# Fitting a helical minibinder to the strands of a thioesterase domain

A binder that lies across β-strands has to solve two chemical problems at once: it must fit a surface with no deep pocket, and it must accommodate polar groups that would otherwise be bathed in water. The site on this target, a thioesterase domain-containing protein, mixed glycines and nonpolar side chains with hydroxyl groups and charges of both signs. Every structure and effect described here came from computation, and none was measured.

Target sequence: MNQSGTSQQALMGYHELLGMHVVEWQAGRAVVELTIEPKHLNRSGNVHGGVLASMLDSTLSLAGLHCDVPGNIRRGMTLSLTTTFVGPARQGVLRATGTLRGGGQKTYMTSGEIVDEQGNLVAIGEGAFRRRSGSESAEGMPDRQSQLSHSQLRQSKLEEPAE

Starting binder sequence: SNFDELLDDFKELFKKIDDDDDDEDDDKKAILGAQFFAALKRNPALREKYGISDNDEEYDKVFEALFKLIDDDDDDDQ

Modelled complex:
């Protein structure tokens, strides 16, 4: 089944810069992949710990932010993130999995891990997060950026040809 | 039981956090929960002390129980 939460819109900005993308997203669970490129490596040829931490921050956050309404979003903020680096990674695809472990409507905690293509453990992590105002419900709220684009498009067709 | 001991120990820790400032209590509880999960995951001796097996089903049961003890639920008294 295709879940409404697999949209690339769930990861914007910095996470797009790093090349992360969501491959699975459902209530209480998220999976994010990243294909290793030279820009991710430290001088020793290993994936930088900050990249692994960014993958965990995103994935663990998303595990508590799935929206039941397609097209809506839920926003959150990181309160804490603990990362333990277990094994090296140098090439191929990294896969981070996050699982909701507890909390309420406003704050929650998750745990997860990053593995390589062979299933070897690369890192593990745990995080605590808060859902921002309007995101406490699994219904979420309309994506403001998408709504503005639709309004601007309609306005452009009706009002004027130029500027 | 070992699990009851876990719940008692965790409840005492939460009481210390739940002391003065209500505004940040939920944040602190989530952070403590994540830190405790991290400790359990990394410490076989700690898991043995509390009788916890290292698998997702066990962690789900443990943390569901722990978060029910937190004021986040409504709760009741007993």
């Amino acid at each position: 089944m295709n879940q409404s939460g697999t949209s690339q819109q769930a990861l914007m900005g910095y996470h797009e810069l790093l090349g992360m993308h969501v491959v699975e997203w459902q209530a209480g669970r998220a999976v994010v992949e990243l294909t290793i490129e030279p820009k991710h490596l430290n001088r020793s040829g290993n994936v930088h710990g900050g990249v692994l931490a960014s993958m965990l921050d995103s994935t663990l956050s998303l595990a508590g932010l799935h929206c039941d309404v397609p097209g809506n979003i839920r926003r959150g903020m990181t309160l804490s993130l603990t990362t333990t680096f277990v094994g090296p990674a140098r090439q191929g695809v990294l896969r981070a999995t996050g699982t909701l472990r507890g909390g309420g409507q406003k704050t929650y905690m998750t745990s997860g891990e990053i593995v390589d293509e062979q299933g070897n453990l690369v890192a593990i992590g745990e995080g605590a997060f808060r859902r921002r105002s309007g995101s406490e419900s699994a219904e979420g709220m309309p994506d403001r950026q998408s709504q503005l684009s639709h309004s601007q498009l309609r306005q452009s067709k009706l009002e004027e040809p130029a500027e | 039981s070992n699990f009851d001991e876990l719940l008692d120990d965790f409840k005492e820790l939460f009481k210390k956090i739940d002391d003065d400032d209500d505004d940040e209590d939920d944040d602190k509880k989530a952070i403590l929960g994540a830190q405790f999960f991290a400790a359990l995951k990394r410490n076989p001796a700690l898991r043995e002390k509390y009788g916890i097996s290292d698998n997702d089903e066990e962690y789900d049961k443990v943390f569901e129980a722990l978060f029910k003890l937190i004021d986040d639920d409504d709760d009741d008294d007993q």

The 78-residue binder met the target through helices 2 and 4. From helix 2, Ile31, Ala34, Phe37 and Ala38 lay against the strands, while Asp27 and Arg42 paired with the target's Arg130 and Glu126. From helix 4, Phe63 and Phe67 touched the target's Met109, and Asp56 and Asp60 paired with its Arg101.

Each mutant was made from, and compared with, the best design so far, called the incumbent. All substitutions were in the binder, and residues numbered above 78 always belong to the target.

## 1. A34V

A34V was predicted to be strongly deleterious. Ala34, in helix 2, had rested on the target's Gly127, and with valine no reliable binding pose emerged. Glycine lets a helix approach a strand very closely, so there was probably no room for a branched side chain.

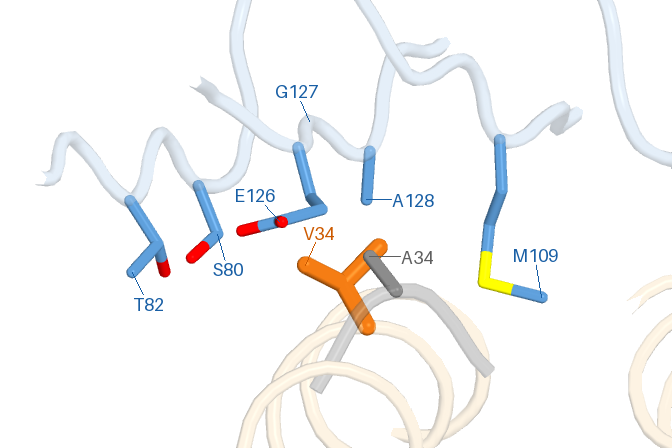
A34V near target Met109, Glu126 and Gly127, with the old side chain in gray, the new one in orange and target residues in blue. Throughout, dashed lines are the polar contacts of just the one model drawn; the description keeps to bonds found in a majority of the models.

## 2. A38H and K41W

Together, A38H and K41W were predicted to be highly deleterious. In helix 2, Ala38 had lain against the target's Glu126, while Lys41 only grazed Ile124 and Glu126. The mutant could not be docked with confidence. Either ring may have crowded the strands, and a positive charge near Glu126 was also lost.

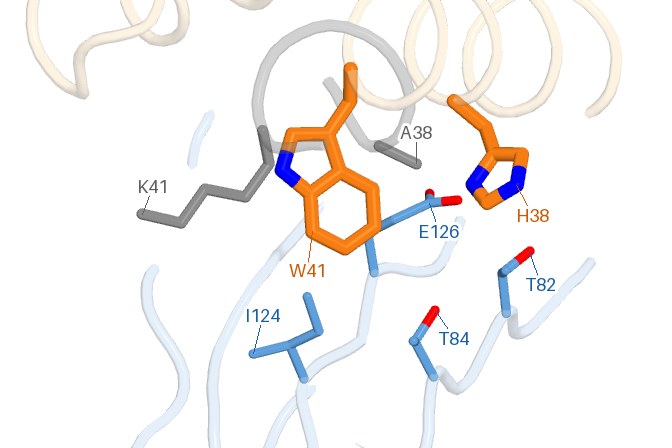
A38H and K41W beside target Thr82, Thr84, Ile124 and Glu126.

## 3. A30V, K41R, D60S and F63V

The combination of A30V, K41R, D60S and F63V was predicted to be beneficial, and became the incumbent. In helix 2, Val30 packed against the target's Thr107, Tyr108 and Met109, which alanine had scarcely reached. Arg41 turned the lysine's glancing contact into salt bridges with Glu113 and Glu126, hydrogen bonds to the backbone of Gly112 and Gly125, and packing on Ile124. Arginine's broad guanidinium group suits such an array of acceptors.

Helix 4 gave ground, as Ser60 lost the salt bridge to Arg101 and Val63 only brushed Met109. The gains in helix 2 plausibly outweighed these losses, although no substitution was tested alone.

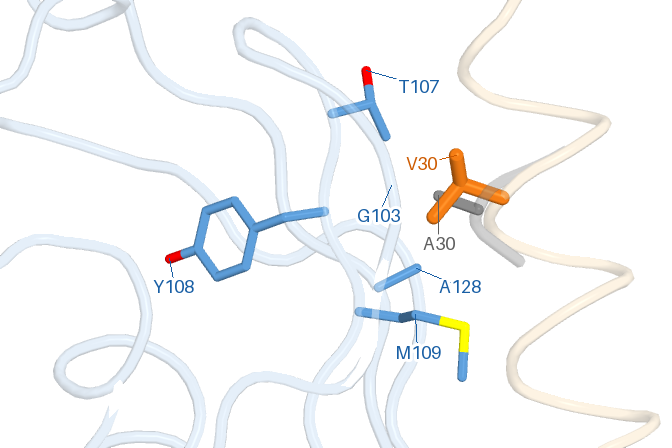
A30V beside target Thr107, Tyr108 and Met109.

## 4. A65G

The prediction for A65G was plainly beneficial, and the substitution was carried forward. Neither alanine nor glycine at this helix 4 position touched the target steadily. Elsewhere, the binder's Val63 gained packing on Arg101 and Gly102, and Arg41 on Ser111, while Asp27, Val30 and Ile31 each gave up some contact. The helices may have settled differently, but the contacts offered no direct explanation.

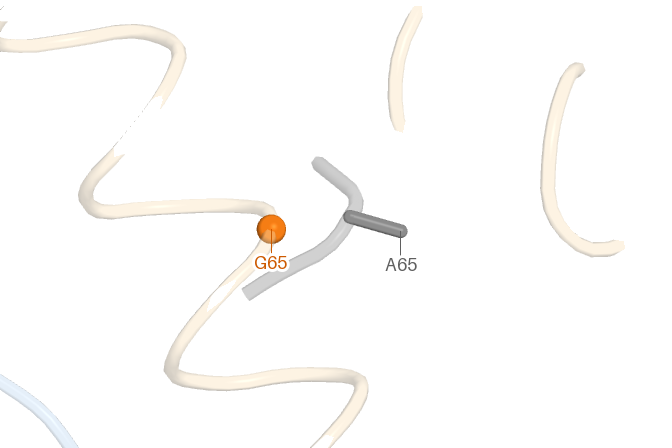
A65G, with no target residue close enough to be drawn.

## 5. A34L and F67P

A34L with F67P was predicted to be severely deleterious. Ala34 had by now come to rest on the target's Met109, and Phe67 covered Gly102, Gly103, Thr107, Tyr108 and Met109. No dependable pose remained. Leucine may have overfilled the space at 34, as valine apparently had, while proline removed the aromatic face and could have distorted helix 4.

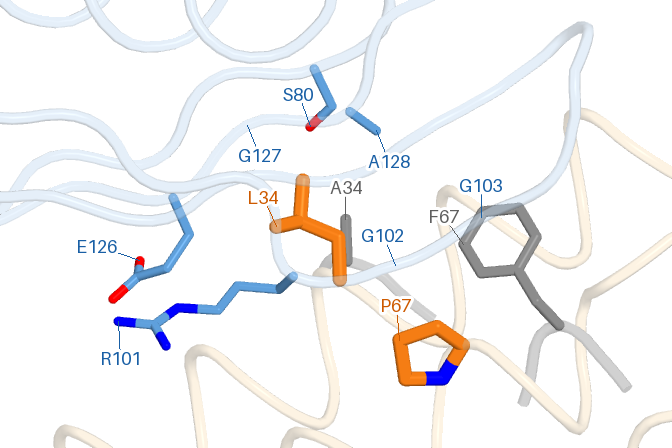
F67P and A34L with target Gly102, Gly103, Gly127 and Ala128.

## 6. D56G

On its own, D56G was predicted to be strongly deleterious. Asp56, in helix 4, had both packed against the target's Arg101 and formed a salt bridge with it, whereas glycine made no lasting contact. Contacts gained along helix 2 did not compensate. With Asp60 already gone, Asp56 was probably needed as the remaining counter-charge for that arginine.

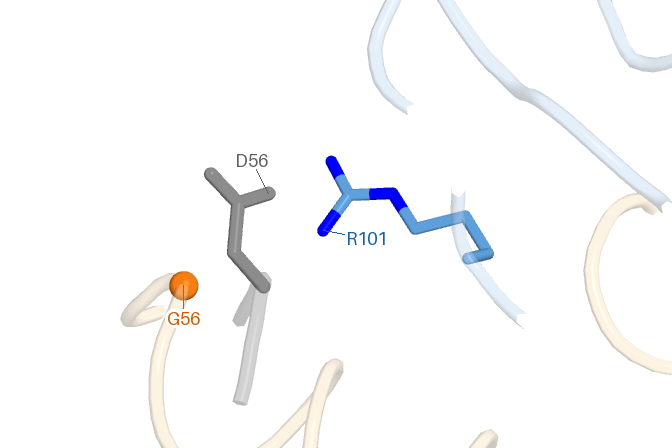
D56G opposite target Arg101.

## 7. F67Y

For F67Y, the predicted effect was markedly deleterious. Tyrosine kept the phenylalanine's packing on the target's Gly102, Gly103 and Met109 but lost Thr107 and Tyr108, and helix 2 contacts shifted too. The added hydroxyl found no hydrogen-bond partner on the target. It may have been costly to bury, or may have nudged the ring from its seat.

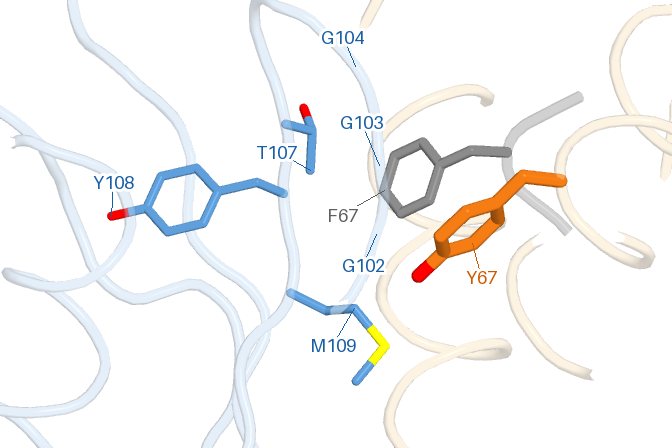
F67Y against target Gly102, Gly103, Thr107, Tyr108 and Met109.

## 8. D27W, A34F, A38Y and V63E

The mutant carrying D27W, A34F, A38Y and V63E was predicted to be highly deleterious. Asp27 had touched the target's Leu79 and paired with Arg130, the alanines had sat against Met109, Thr82 and Glu126, and Val63 had packed on Arg101, Gly102 and Met109. The complex could no longer be modelled with confidence. Aromatic rings at both alanine positions were a likely obstacle, though tryptophan at 27 or a charge at 63 could also have contributed.

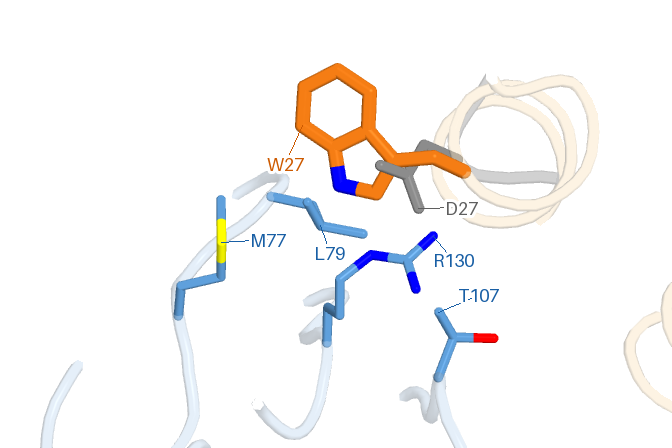
D27W near target Leu79, Thr107 and Arg130, with the mutant laid onto the earlier design's pose.

## 9. I31E and A38V

Pairing I31E with A38V was predicted to be very deleterious. Ile31 had packed on the target's Leu79 and Ser80, and Ala38 on Thr82 and Glu126. The mutant found no convincing pose. Glutamate is a poor partner for leucine, and valine may have been too wide at 38, but the two effects could not be separated.

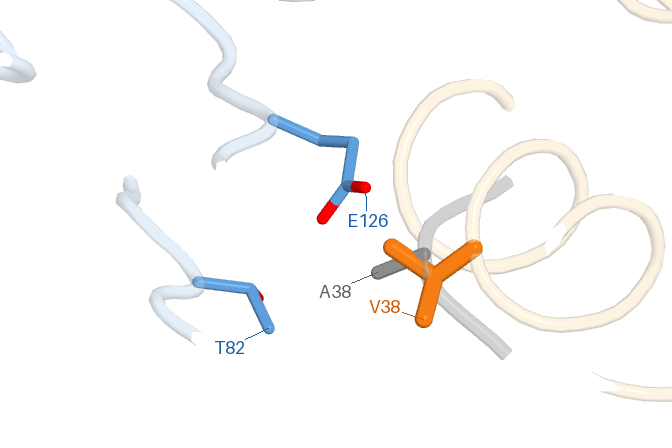
A38V beside target Thr82 and Glu126.

## 10. A38T

A38T alone was predicted to be strongly deleterious. Threonine preserved the alanine's packing on the target's Thr82 and Glu126 and even added a hydrogen bond to Glu126, so the contacts did not explain the result. A β-branched residue is less suited to a helix and may have strained a close fit. An extra hydrogen bond was no guarantee of a better design.

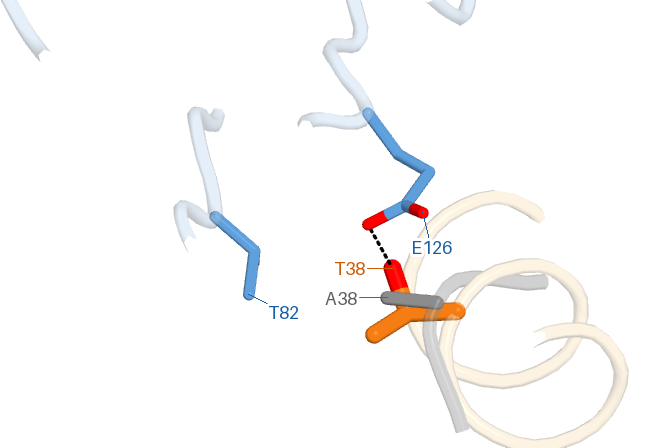
A38T next to target Thr82 and Glu126.

## 11. A38L and S60T

A severely deleterious effect was predicted for A38L with S60T. In the incumbent, Ala38 lay on the target's Thr82 and Glu126, and Ser60 had come to hydrogen-bond with Arg101. The mutant had no trustworthy pose. Leucine favors helices and is not β-branched, so size was the simplest explanation common to the replacements at 38, although Thr60 may have shared the blame.

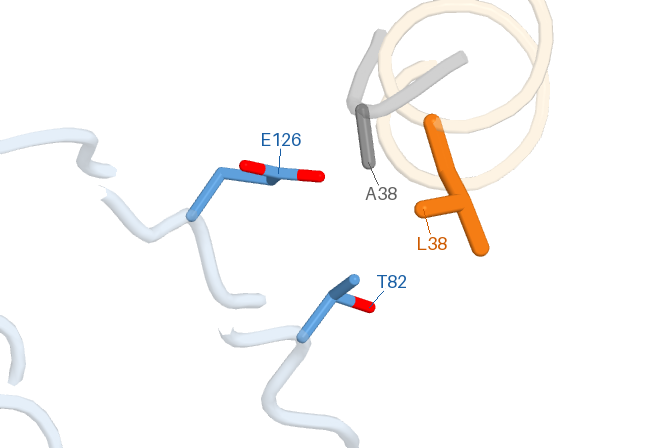
A38L facing target Thr82 and Glu126.

## 12. R42Q and E64D

R42Q and E64D were jointly predicted to be markedly deleterious. Arg42 had hydrogen-bonded to the target's Thr84, packed on Ile124 and formed a salt bridge with Glu126. Glutamine held on to Thr84 but lost the other two. Glu64, in helix 4, had only skimmed Arg101 and Gly102, and the shorter aspartate made no steady contact. The loss of charge and reach at 42 seemed the likelier cause.

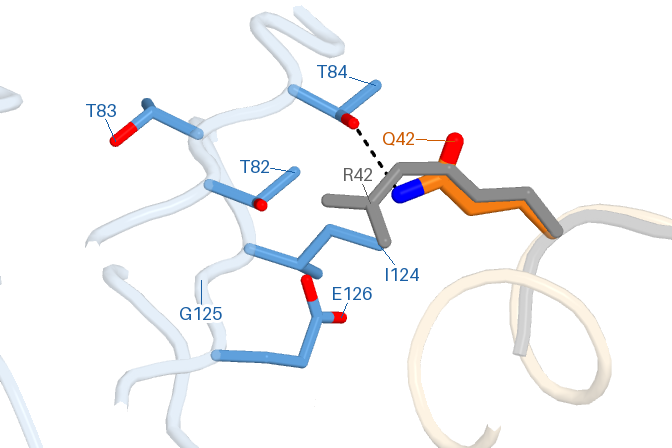
R42Q near target Thr84, Ile124 and Glu126.

## 13. V63Q and F67K

V63Q combined with F67K was predicted to be highly deleterious. Val63 and Phe67, a turn apart in helix 4, had together covered the target's Gly102 and Met109 and neighboring residues. Their replacement left the pose uncertain. Flexible, polar side chains were probably poor covers for exposed backbone and methionine, and lysine brought a positive charge toward the Arg101 region.

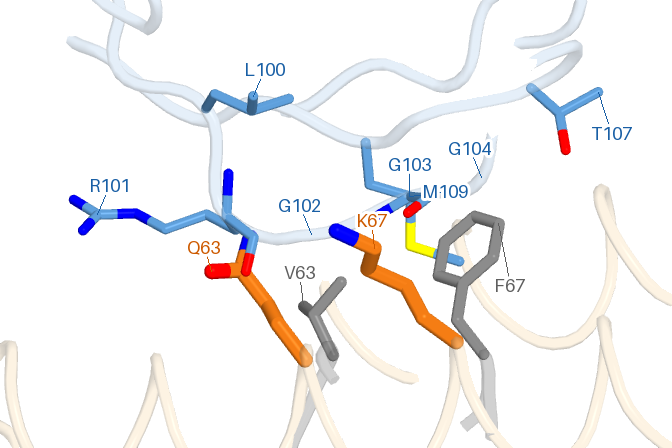
F67K and V63Q near target Arg101, Gly102, Gly103 and Met109, with the mutant laid onto the earlier design's pose.

## 14. D27E, A34M, R41N and D56Y

As a set, D27E, A34M, R41N and D56Y were predicted to be strongly deleterious. No credible complex was obtained. Glu27 retained the charge that had paired with the target's Arg130, but neutral Asn41 and Tyr56 could not reproduce the salt bridges to Glu126 and Arg101. Methionine also enlarged position 34, opposite Met109. Any of these changes might have been enough.

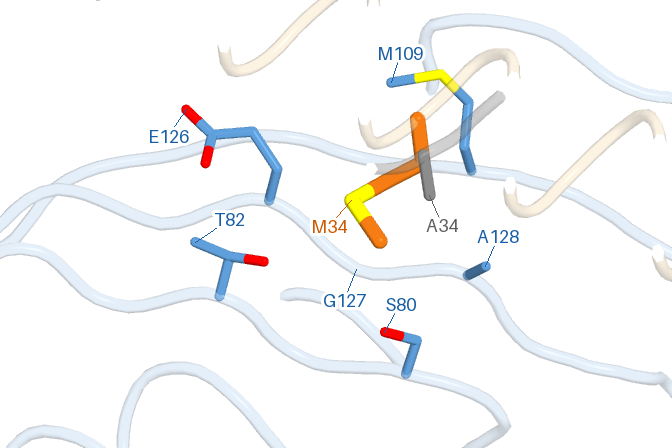
A34M beside target Met109, Glu126 and Gly127.

## 15. D4Q and D27I

D4Q with D27I was predicted to be clearly beneficial, and this mutant became the incumbent. Position 4, in helix 1, had no steady target contact before or after. Ile27 surrendered the salt bridge to the target's Arg130 but packed against that arginine and against Leu79. Nonpolar contact may have been worth more here than an exposed ion pair. Both substitutions also reduced the binder's large negative charge, however, and neither was tested separately.

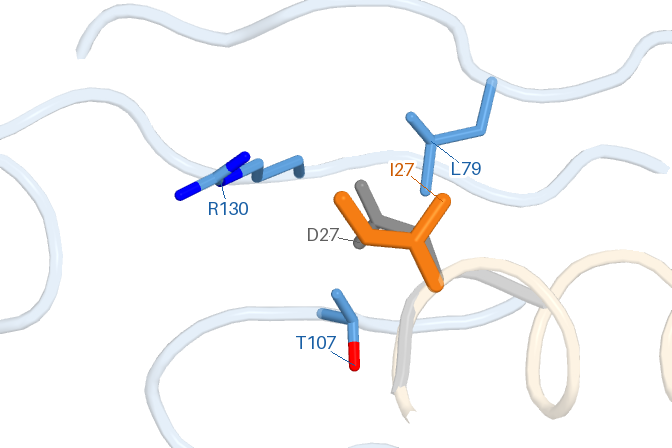
D27I with target Leu79, Thr107 and Arg130.

## 16. A38Y, R41H, E64A and F67M

The prediction for A38Y, R41H, E64A and F67M together was severely deleterious. The binder could not be placed reliably. Glu64 had hardly touched the target, but the other positions were central. Tyrosine probably crowded Thr82 and Glu126, histidine lacked the arginine's reach toward Gly125 and Glu126, and methionine offered no flat face to Gly102 and Gly103. Their individual costs remained unknown.

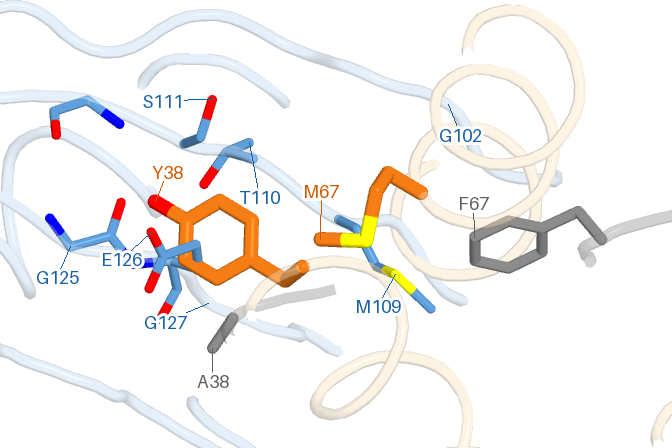
F67M and A38Y near target Gly102, Met109 and Glu126, with the mutant laid onto the earlier design's pose.

## 17. D26Y and D77A

D26Y plus D77A was predicted to be very deleterious. Neither aspartate had been in steady contact with the target, and Ala77, in a binder loop, remained apart from it. Tyr26, in helix 2, gained packing on Gly104 and Thr107 and a hydrogen bond to the Gly104 backbone. Meanwhile Arg41 lost packing on Ser111 and Glu126, and Asp56 on Arg101. The new peripheral contact may have shifted the binder, though the cause was not established.

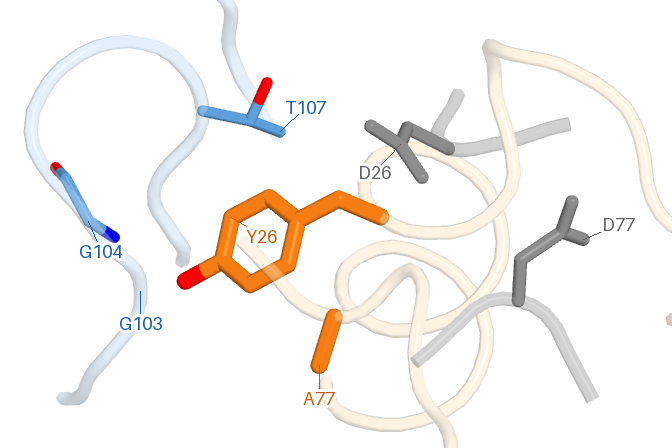
D26Y and D77A, with target Gly103, Gly104 and Thr107.

## What this target wants from a binder

The best design was mutant 15, which carried D4Q, D27I, A30V, K41R, D60S, F63V and A65G. It was predicted to be far better than the starting binder, and its interface was modelled with confidence.

Final binder sequence: SNFQELLDDFKELFKKIDDDDDDEDDIKKVILGAQFFAALRRNPALREKYGISDNDEEYSKVVEGLFKLIDDDDDDDQ

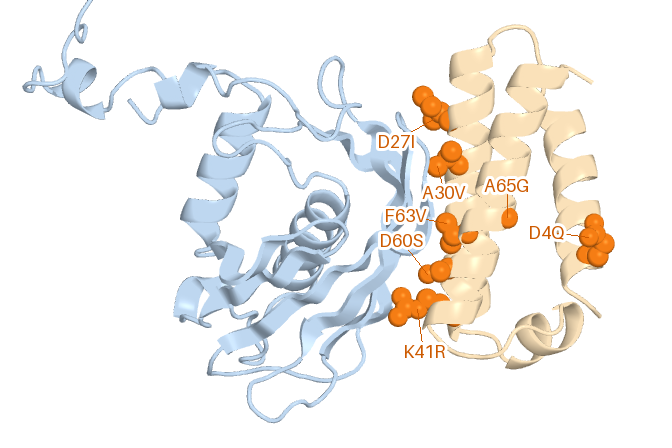
The final complex, with the target in pale blue, the binder in pale orange and side chains that differ from the start as orange spheres.

The predictions favored a close, largely nonpolar fit along the strands. In helix 2, Ile27, Val30 and Ile31 covered the target's Leu79, Ser80, Thr107 and the side chain of Arg130, while Phe37 lay on Arg101, Ser111 and Glu126. Positions 34 and 38 called for alanine, and every mutant that enlarged either fared much worse. In helix 4, Val63 and the plain aromatic ring of Phe67 covered Gly102, Met109 and their neighbors.

Around this core, the predictions favored selected charges: the binder's Arg41 and Arg42 at the target's Glu126, and Asp56 at Arg101. The binder's Asp23 also paired with Lys106, though it was never varied. Not every ion pair was needed, since those at binder positions 27 and 60 were given up in beneficial mutants.

The changes to avoid, on these predictions, were bulk at 34 or 38, a hydroxyl on the ring at 67, loss of the acid at 56 and, less certainly, polar residues at 31 or 63 and loss of either arginine at 41 or 42.